# Reshaping a nanobody against a YtxH domain-containing protein

Two helical stretches and the short loop between them form the surface this nanobody covers, where charged and polar side chains surround a few nonpolar ones. They belong to a YtxH domain-containing protein from Verrucomicrobiales.

Target: MKVNPSGQQVDTMKNYTLTTILGASALALMITSCESPQEEVREEKVEMKADAMEDKADQVRKDAEKNADMKEEQADAVRDNTDNEGAADSIEDNADATRKQGEQKADQIEEQADEVRETE

Starting nanobody: QVQLVESGGGLVQAGGSLRLSCAASGLTFSNRLTGWFRQAPGKEREFVAAIGDDDFTVYADSVKGRFTISRDNSKNTQYLQMNSLKPEDTAVYYCAAKRNRGSSGGSSYFYWGQGTQVTVSS

Predicted complex (target, then binder):
């Protein structure tokens, strides 16, 4: 039996049943949603700044991965021109460190973006 | 046209020091893996040292602690400082630069210099 009791209608009706509770709570929600034009512009500027910082964090990750990939090719080149696996392994370990440093730096930028949203 | 020109080789007593130089034209050292290899008579070419575009360095175990690779990007020149030299270090030393800069299409080929002889006497 493929009867689907779908919650779509129920979810919609739940929202409207909240409106049957008329009182200070419903009025307070309407009042607190009304912001001045100057406050709306300030909040948009803060969010744009934080979003730009998060885009920078994403770019830091991408750059670290690109650099790490280049190091893996460098390790391969050492292997192909000598049988020194220790040197190639050392270069690959450095590629892994590059990825970790990029992730750590990106995480710091995202933490700073969170601070911007909370304090500005 | 790429050219790598080594200098600074010669005869030195055991325990002595030499500094090799390699000047490049036709490519830039600062944006790729570059390094030094050596070949003694009757032996295969051996890795000595390398420096990456972010200045990460790597050394063969046989030279670690005694040799130092460095680069002067303003002169497009790399160096190998060789200290505490041993007769086993006697070889022709070759400057090398990885042909491709990036990861796209990857190449294991190096450009090579002509080599400079280092001879360490007892």
């Amino acid at each position: 039996m493929k009867v689907n009791p779908s919650g779509q209608q129920v979810d919609t009706m739940k929202n409207y049943t909240l409106t049957t509770i008329l009182g200070a709570s419903a009025l307070a929600l309407m009042i607190t949603s009304c912001e001045s034009p100057q406050e709306e512009v300030r909040e948009e500027k803060v969010e744009m700044k934080a979003d730009a910082m998060e885009d920078k964090a994403d770019q830091v990750r991408k750059d670290a991965e690109k650099n790490a990939d280049m190091k893996e090719e460098q390790a391969d080149a050492v292997r192909d021109n000598t049988d020194n696996e220790g040197a190639a392994d050392s270069i690959e370990d450095n590629a892994d460190a590059t990825r970790k440093q990029g992730e750590q730096k990106a995480d710091q930028i995202e933490e700073q973006a969170d601070e911007v949203r909370e304090t500005e | 046209q790429v050219q790598l020109v080594e200098s600074g080789g010669g005869l030195v007593q055991a325990g002595g020091s030499l500094r090799l130089s390699c000047a490049a034209s036709g490519l830039t050292f600062s944006n790729r893996l570059t390094g030094w290899f050596r070949q003694a008579p009757g032996k295969e070419r051996e890795f000595v040292a390398a420096i990456g575009d972010d200045d990460f360095t790597v050394y063969a175990d046989s030279v670690k602690g005694r040799f130092t690779i460095s680069r002067d990007n303003s002169k497009n020149t790399q160096y190998l400082q060789m200290n505490s030299l041993k007769p086993e270090d006697t070889a022709v030393y070759y400057c090398a630069a990885k042909r491709n800069r990036g990861s796209s299409g990857g190449s294991s080929y190096f450009y090579w210099g002509q080599g400079t002889q280092v001879t360490v006497s007892s």

All structures and shifts in binding here are computed, not measured. Numbering is sequential along each chain, not by an antibody scheme. Every change is in the binder, and each design builds on the running best, initially the starting nanobody.

## Lysine 98 to phenylalanine

What happens when lysine 98, in CDR3, becomes phenylalanine? The modelled interaction gets stronger. The ring keeps lysine's contacts with target Gln74 and Ala77 and adds Met70 and Glu73. Broader coverage of the helix probably outweighs the hydrogen bonds that binder Ser108 loses. The change is kept.

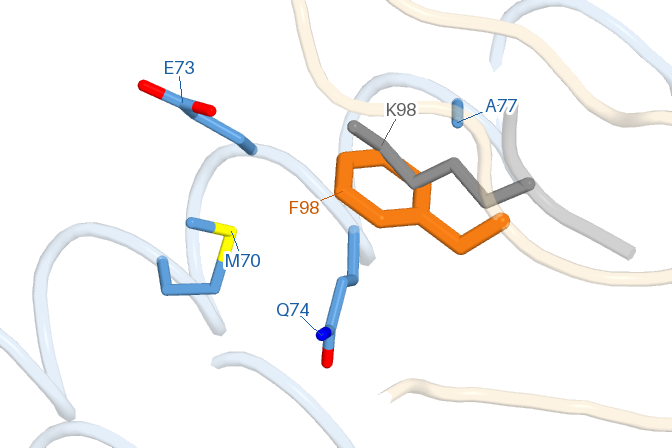
Lysine 98 (old side chain, gray) to phenylalanine (new, orange), with target Met70, Glu73, Gln74 and Ala77 in blue. In every panel, a dashed line is a polar contact in that particular model; the text goes by what most predictions agree on, which may be fewer bonds.

## Phenylalanine 110 to leucine

Can leucine stand in for phenylalanine 110 of CDR3? By the model, this design is far less likely to bind. The ring rests on target Ala77, Val78 and Asn81; with leucine, no reliable placement emerges. Being nonpolar is apparently not enough.

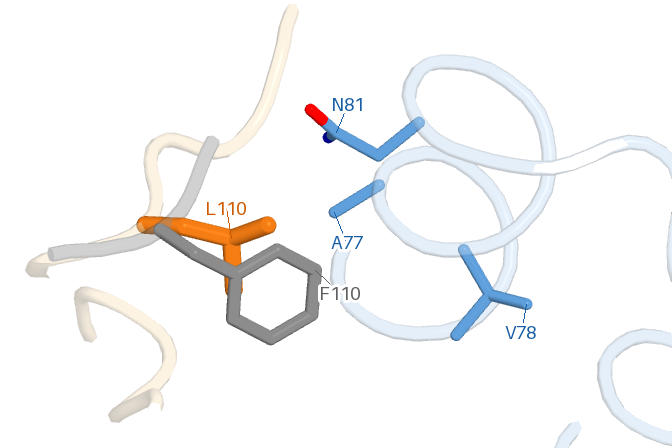
Phenylalanine 110 to leucine, with target Ala77, Val78 and Asn81.

## Leucine 33 to proline, aspartate 54 to glutamate, valine 58 to threonine

What do proline 33 in CDR1 and glutamate 54 and threonine 58 in CDR2 do together? The predicted effect is strongly negative. In the running best, Leu33 touches target Gln74, Asp54 pairs with target Lys71, and Val58 meets target Ala87, Ser90 and Ile91. The new complex is too uncertain to interpret, and no single change can be blamed.

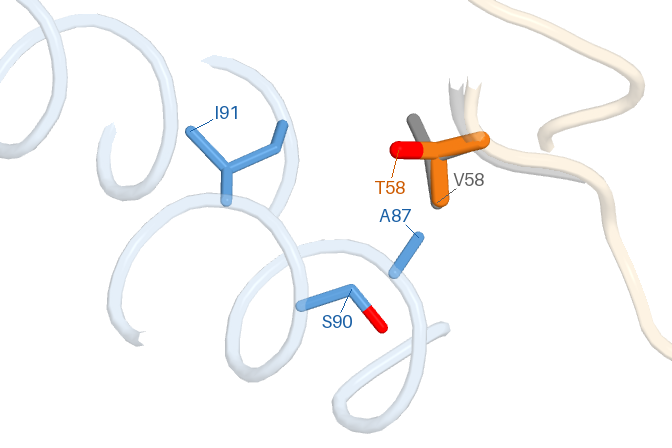
Valine 58 to threonine, overlaid on the earlier pose, with target Ala87, Ser90 and Ile91.

## Phenylalanine 110 to aspartate

How does aspartate fare at position 110? It comes out far behind in the prediction, without a dependable pose. A short, charged group is presumably a poor substitute for a ring covering target Ala77 and Val78.

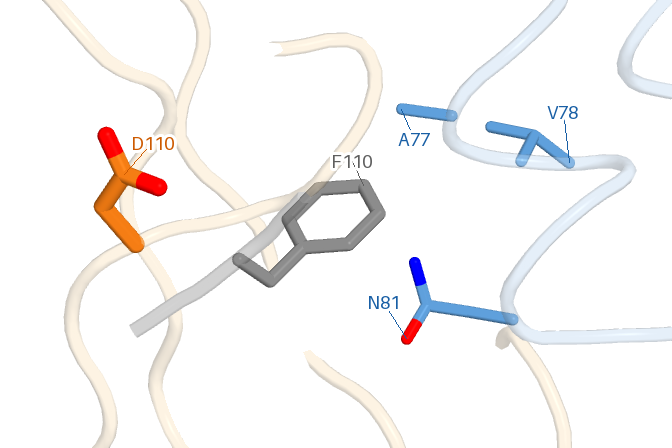
Phenylalanine 110 to aspartate, with target Ala77, Val78 and Asn81.

## Arginine 101 to glutamate

What if glutamate reverses the charge of arginine 101 in CDR3? The design is predicted to bind more tightly and becomes the running best. Arginine forms a salt bridge with target Glu73, whereas glutamate has no lasting partner. However, the backbone of binder Gly106 gains hydrogen bonds to target Asp80 and Asn81, and binder Tyr109 reaches target Glu73. The benefit may come from the loop resettling.

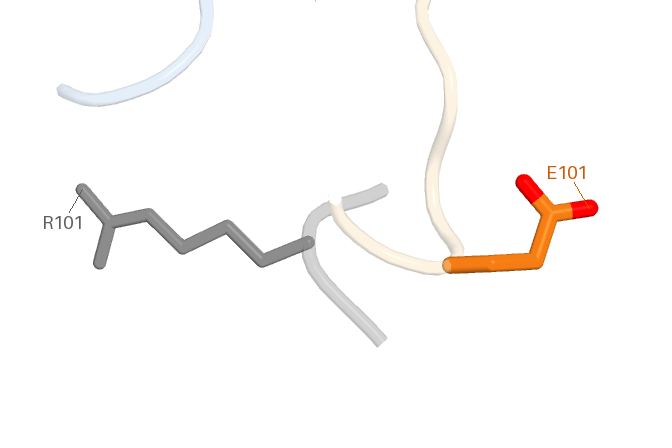
Arginine 101 to glutamate, with the old binder overlaid on the new pose and no target residue near enough to draw.

## Phenylalanine 110 to leucine, alongside Glu101

How does leucine 110 do with Glu101 in place? The modelled interaction gets much weaker. Leucine keeps the ring's contact with target Asn81 but loses Ala77 and Val78, and binder Arg45 loses its hydrogen bond to target Asn81. The smaller side chain seems unable to span this patch.

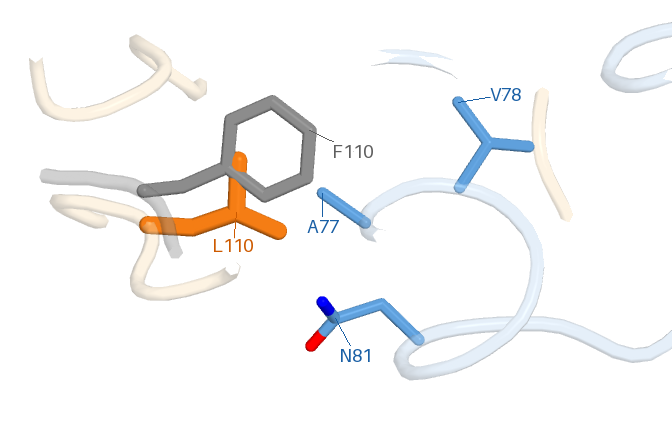
Phenylalanine 110 to leucine, beside target Ala77, Val78 and Asn81.

## Glycine 52 to leucine

What comes of turning glycine 52, in CDR2, into leucine? The design is predicted to bind more weakly. Unlike glycine, leucine reaches target Lys71 and Ile91, but binder Phe56 loses target Ile91 and binder Val58 loses target Ser90. The new packing may come at its neighbours' expense.

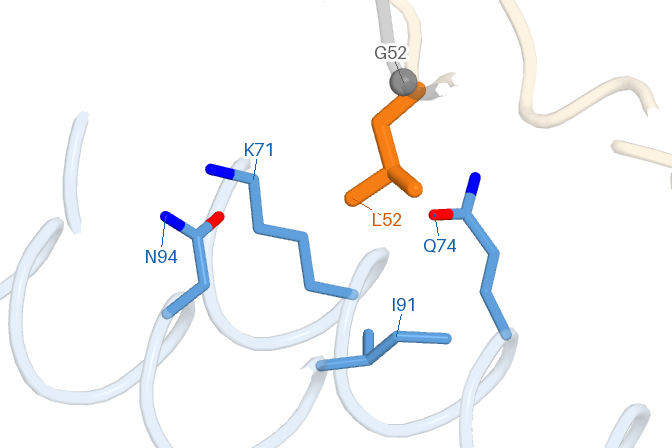
Glycine 52 to leucine, with target Lys71, Gln74, Ile91 and Asn94.

## Serine 103 to glutamate

What does glutamate do in place of serine 103 in CDR3? The predicted effect is negative. Neither residue touches the target consistently, so direct contacts offer no explanation. The cost may be indirect, since backbone hydrogen bonds to target Thr82 and Asp80 disappear, although another forms to Asn81.

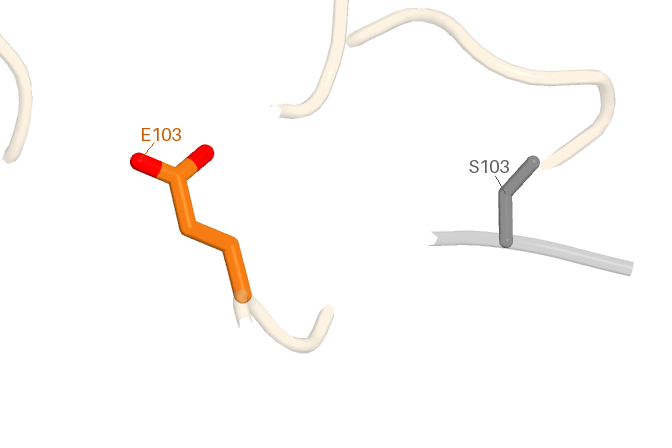
Serine 103 to glutamate, with the old binder overlaid on the new pose and no target residue near enough to draw.

## Tyrosine 109 to serine

What if tyrosine 109 in CDR3 shrinks to serine? Predicted binding is essentially unchanged, and the running best keeps tyrosine. Its ring lies along target Glu73, Asp76, Ala77 and Asp80, while serine touches only Ala77. Covering this mostly acidic stretch apparently adds little.

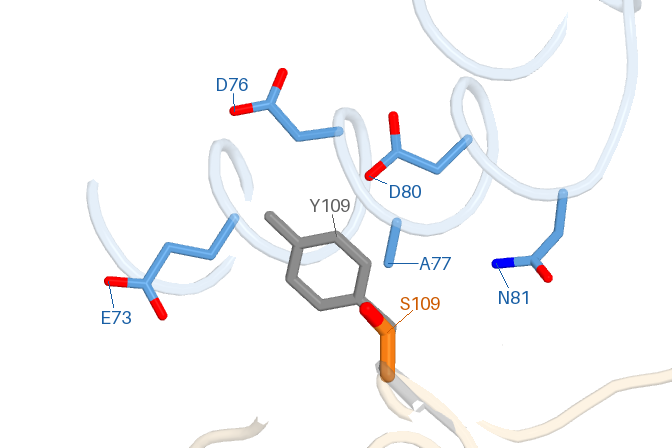
Tyrosine 109 to serine, with target Glu73, Asp76, Ala77, Asp80 and Asn81.

## Leucine 33 to valine, phenylalanine 56 to valine, tyrosine 109 to tryptophan

How do valines at 33 and 56 combine with tryptophan at 109? By the model, binding becomes far less likely. Beforehand, Leu33 meets target Gln74, Phe56 in CDR2 covers target Ser90, Ile91 and Asn94, and Tyr109 lines the acidic stretch. Afterwards, the binder has no trustworthy position. Smaller side chains may leave gaps, but the three effects cannot be separated.

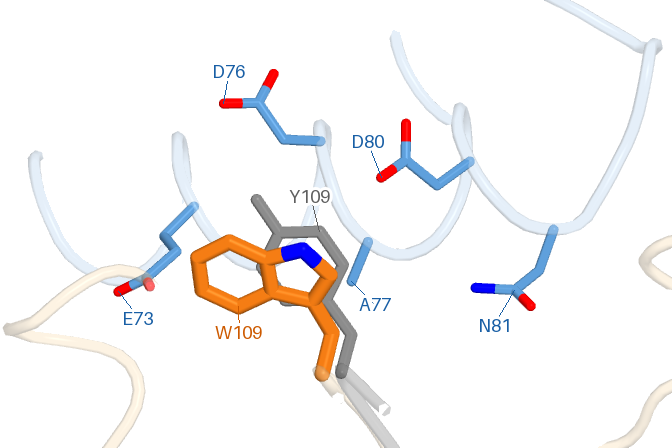
Tyrosine 109 to tryptophan, overlaid on the earlier pose, with target Glu73, Asp76, Ala77, Asp80 and Asn81.

## Glycine 52 to leucine, aspartate 55 to glycine, serine 108 to alanine

What happens when leucine 52 and glycine 55 in CDR2 join alanine 108 in CDR3? The design comes out ahead in the prediction, and all three changes carry forward. Leu52 again adds contacts with target Lys71 and Ile91, and binder Leu33 gains a backbone hydrogen bond to target Gln74. Positions 55 and 108 have no persistent target contact before or after. Since leucine alone falls behind, one or both companions seem to matter; perhaps glycine lets the loop accommodate it.

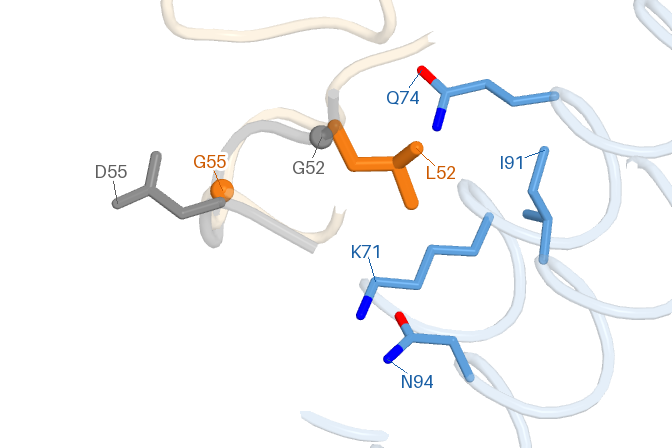
Glycine 52 to leucine and aspartate 55 to glycine, with target Lys71, Gln74, Ile91 and Asn94.

## Phenylalanine 56 to methionine

Where does methionine at position 56 lead? The design is predicted to bind much more weakly. Phenylalanine now touches only target Asn94, and methionine adds Ser90. Yet binder Val58 loses target Ile91, binder Phe110 loses target Val78, and the hydrogen bond to target Gln74 goes. The rigid ring may brace the wider interface.

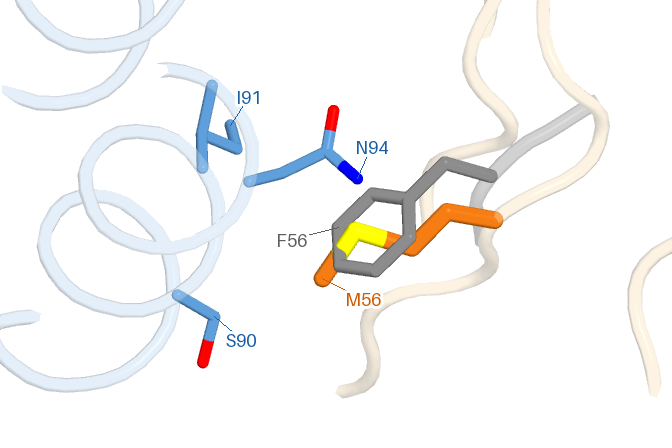
Phenylalanine 56 to methionine, with target Ser90, Ile91 and Asn94.

## Phenylalanine 110 to asparagine

What about asparagine, polar but uncharged, at position 110? The modelled interaction gets far weaker. Asparagine gives up target Ala77 and Val78 and only grazes Asn81, and the binder shifts. As with leucine and aspartate, the likely problem is the missing broad ring.

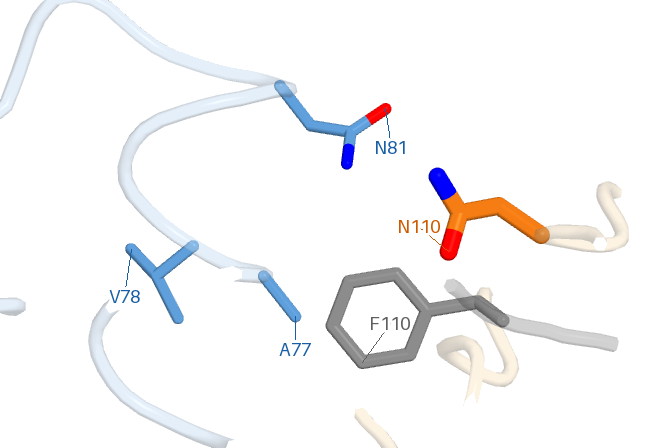
Phenylalanine 110 to asparagine, with target Ala77, Val78 and Asn81.

## Phenylalanine 56 to histidine

How does histidine compare with phenylalanine at 56? Its predicted effect is strongly negative. A hydrogen bond replaces the packing against target Asn94, and binder Asp53 gains a salt bridge to target Lys71, but the contacts lost with methionine vanish here too. New polar links apparently cannot make up for a larger, nonpolar ring.

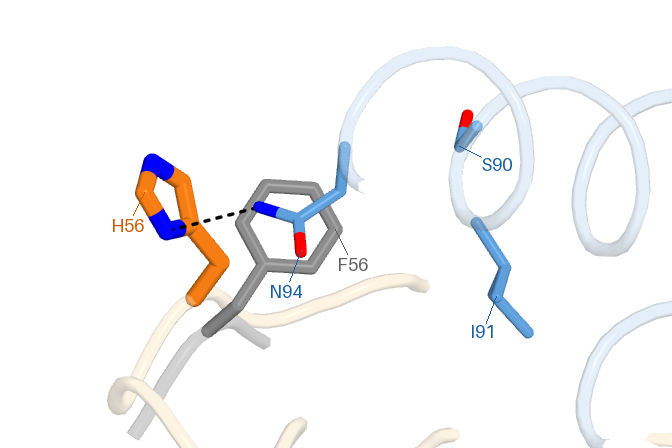
Phenylalanine 56 to histidine, with target Ser90, Ile91 and Asn94.

## Phenylalanine 98 to valine

What follows when valine replaces phenylalanine 98? The design falls far behind in the prediction. Valine retains target Gln74 but loses Glu73 and Ala77, suggesting that this position needs reach and breadth as well as nonpolar character.

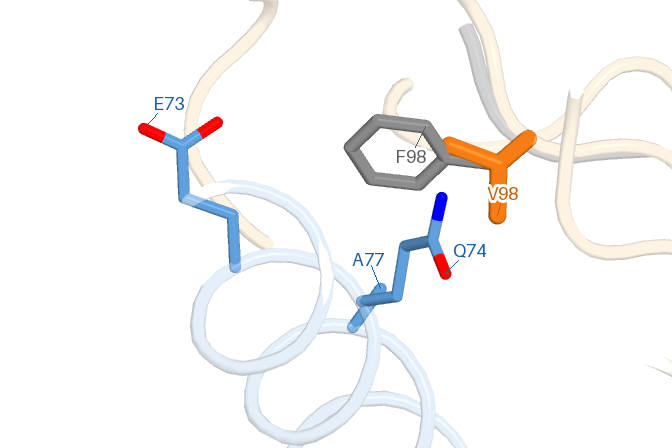
Phenylalanine 98 to valine, with target Glu73, Gln74 and Ala77.

## What this target wants

The best design overall combines lysine 98 to phenylalanine, arginine 101 to glutamate, glycine 52 to leucine, aspartate 55 to glycine and serine 108 to alanine. It is predicted to bind far more tightly than the starting nanobody, through a confidently modelled interface.

Final nanobody: QVQLVESGGGLVQAGGSLRLSCAASGLTFSNRLTGWFRQAPGKEREFVAAILDDGFTVYADSVKGRFTISRDNSKNTQYLQMNSLKPEDTAVYYCAAFRNEGSSGGSAYFYWGQGTQVTVSS

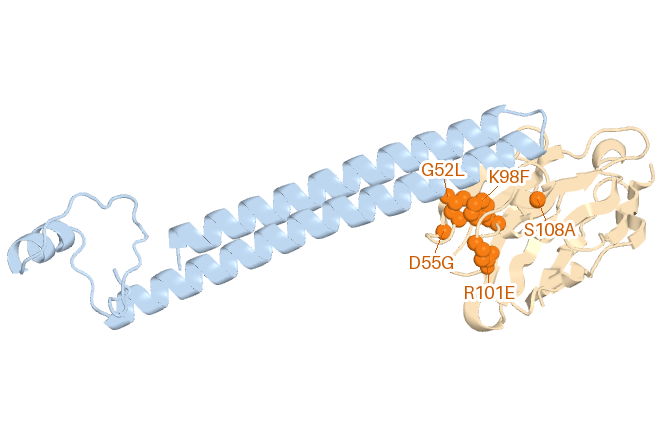
The final complex, with the target pale blue, the binder pale orange and the changed side chains as orange spheres.

The predictions favor phenylalanine at three binder positions: 110 over target Ala77, Val78 and Asn81; 98 along target Glu73, Gln74 and Ala77; and 56 against target Asn94. The binder's framework residues Phe37, Arg45, Phe47 and Trp112, never varied, sit around target Asn81 and Thr82. Binder Asp54 pairs with target Lys71, and binder Leu33 and Val58 add packing, though none is tested alone.

The predictions also prefer glutamate to arginine at binder position 101, and favor Leu52 with Gly55 and Ala108 but not by itself. Position 109 tolerates serine. They argue against glutamate at 103 and, above all, against trading the three rings for smaller or more polar side chains, even when new hydrogen bonds appear.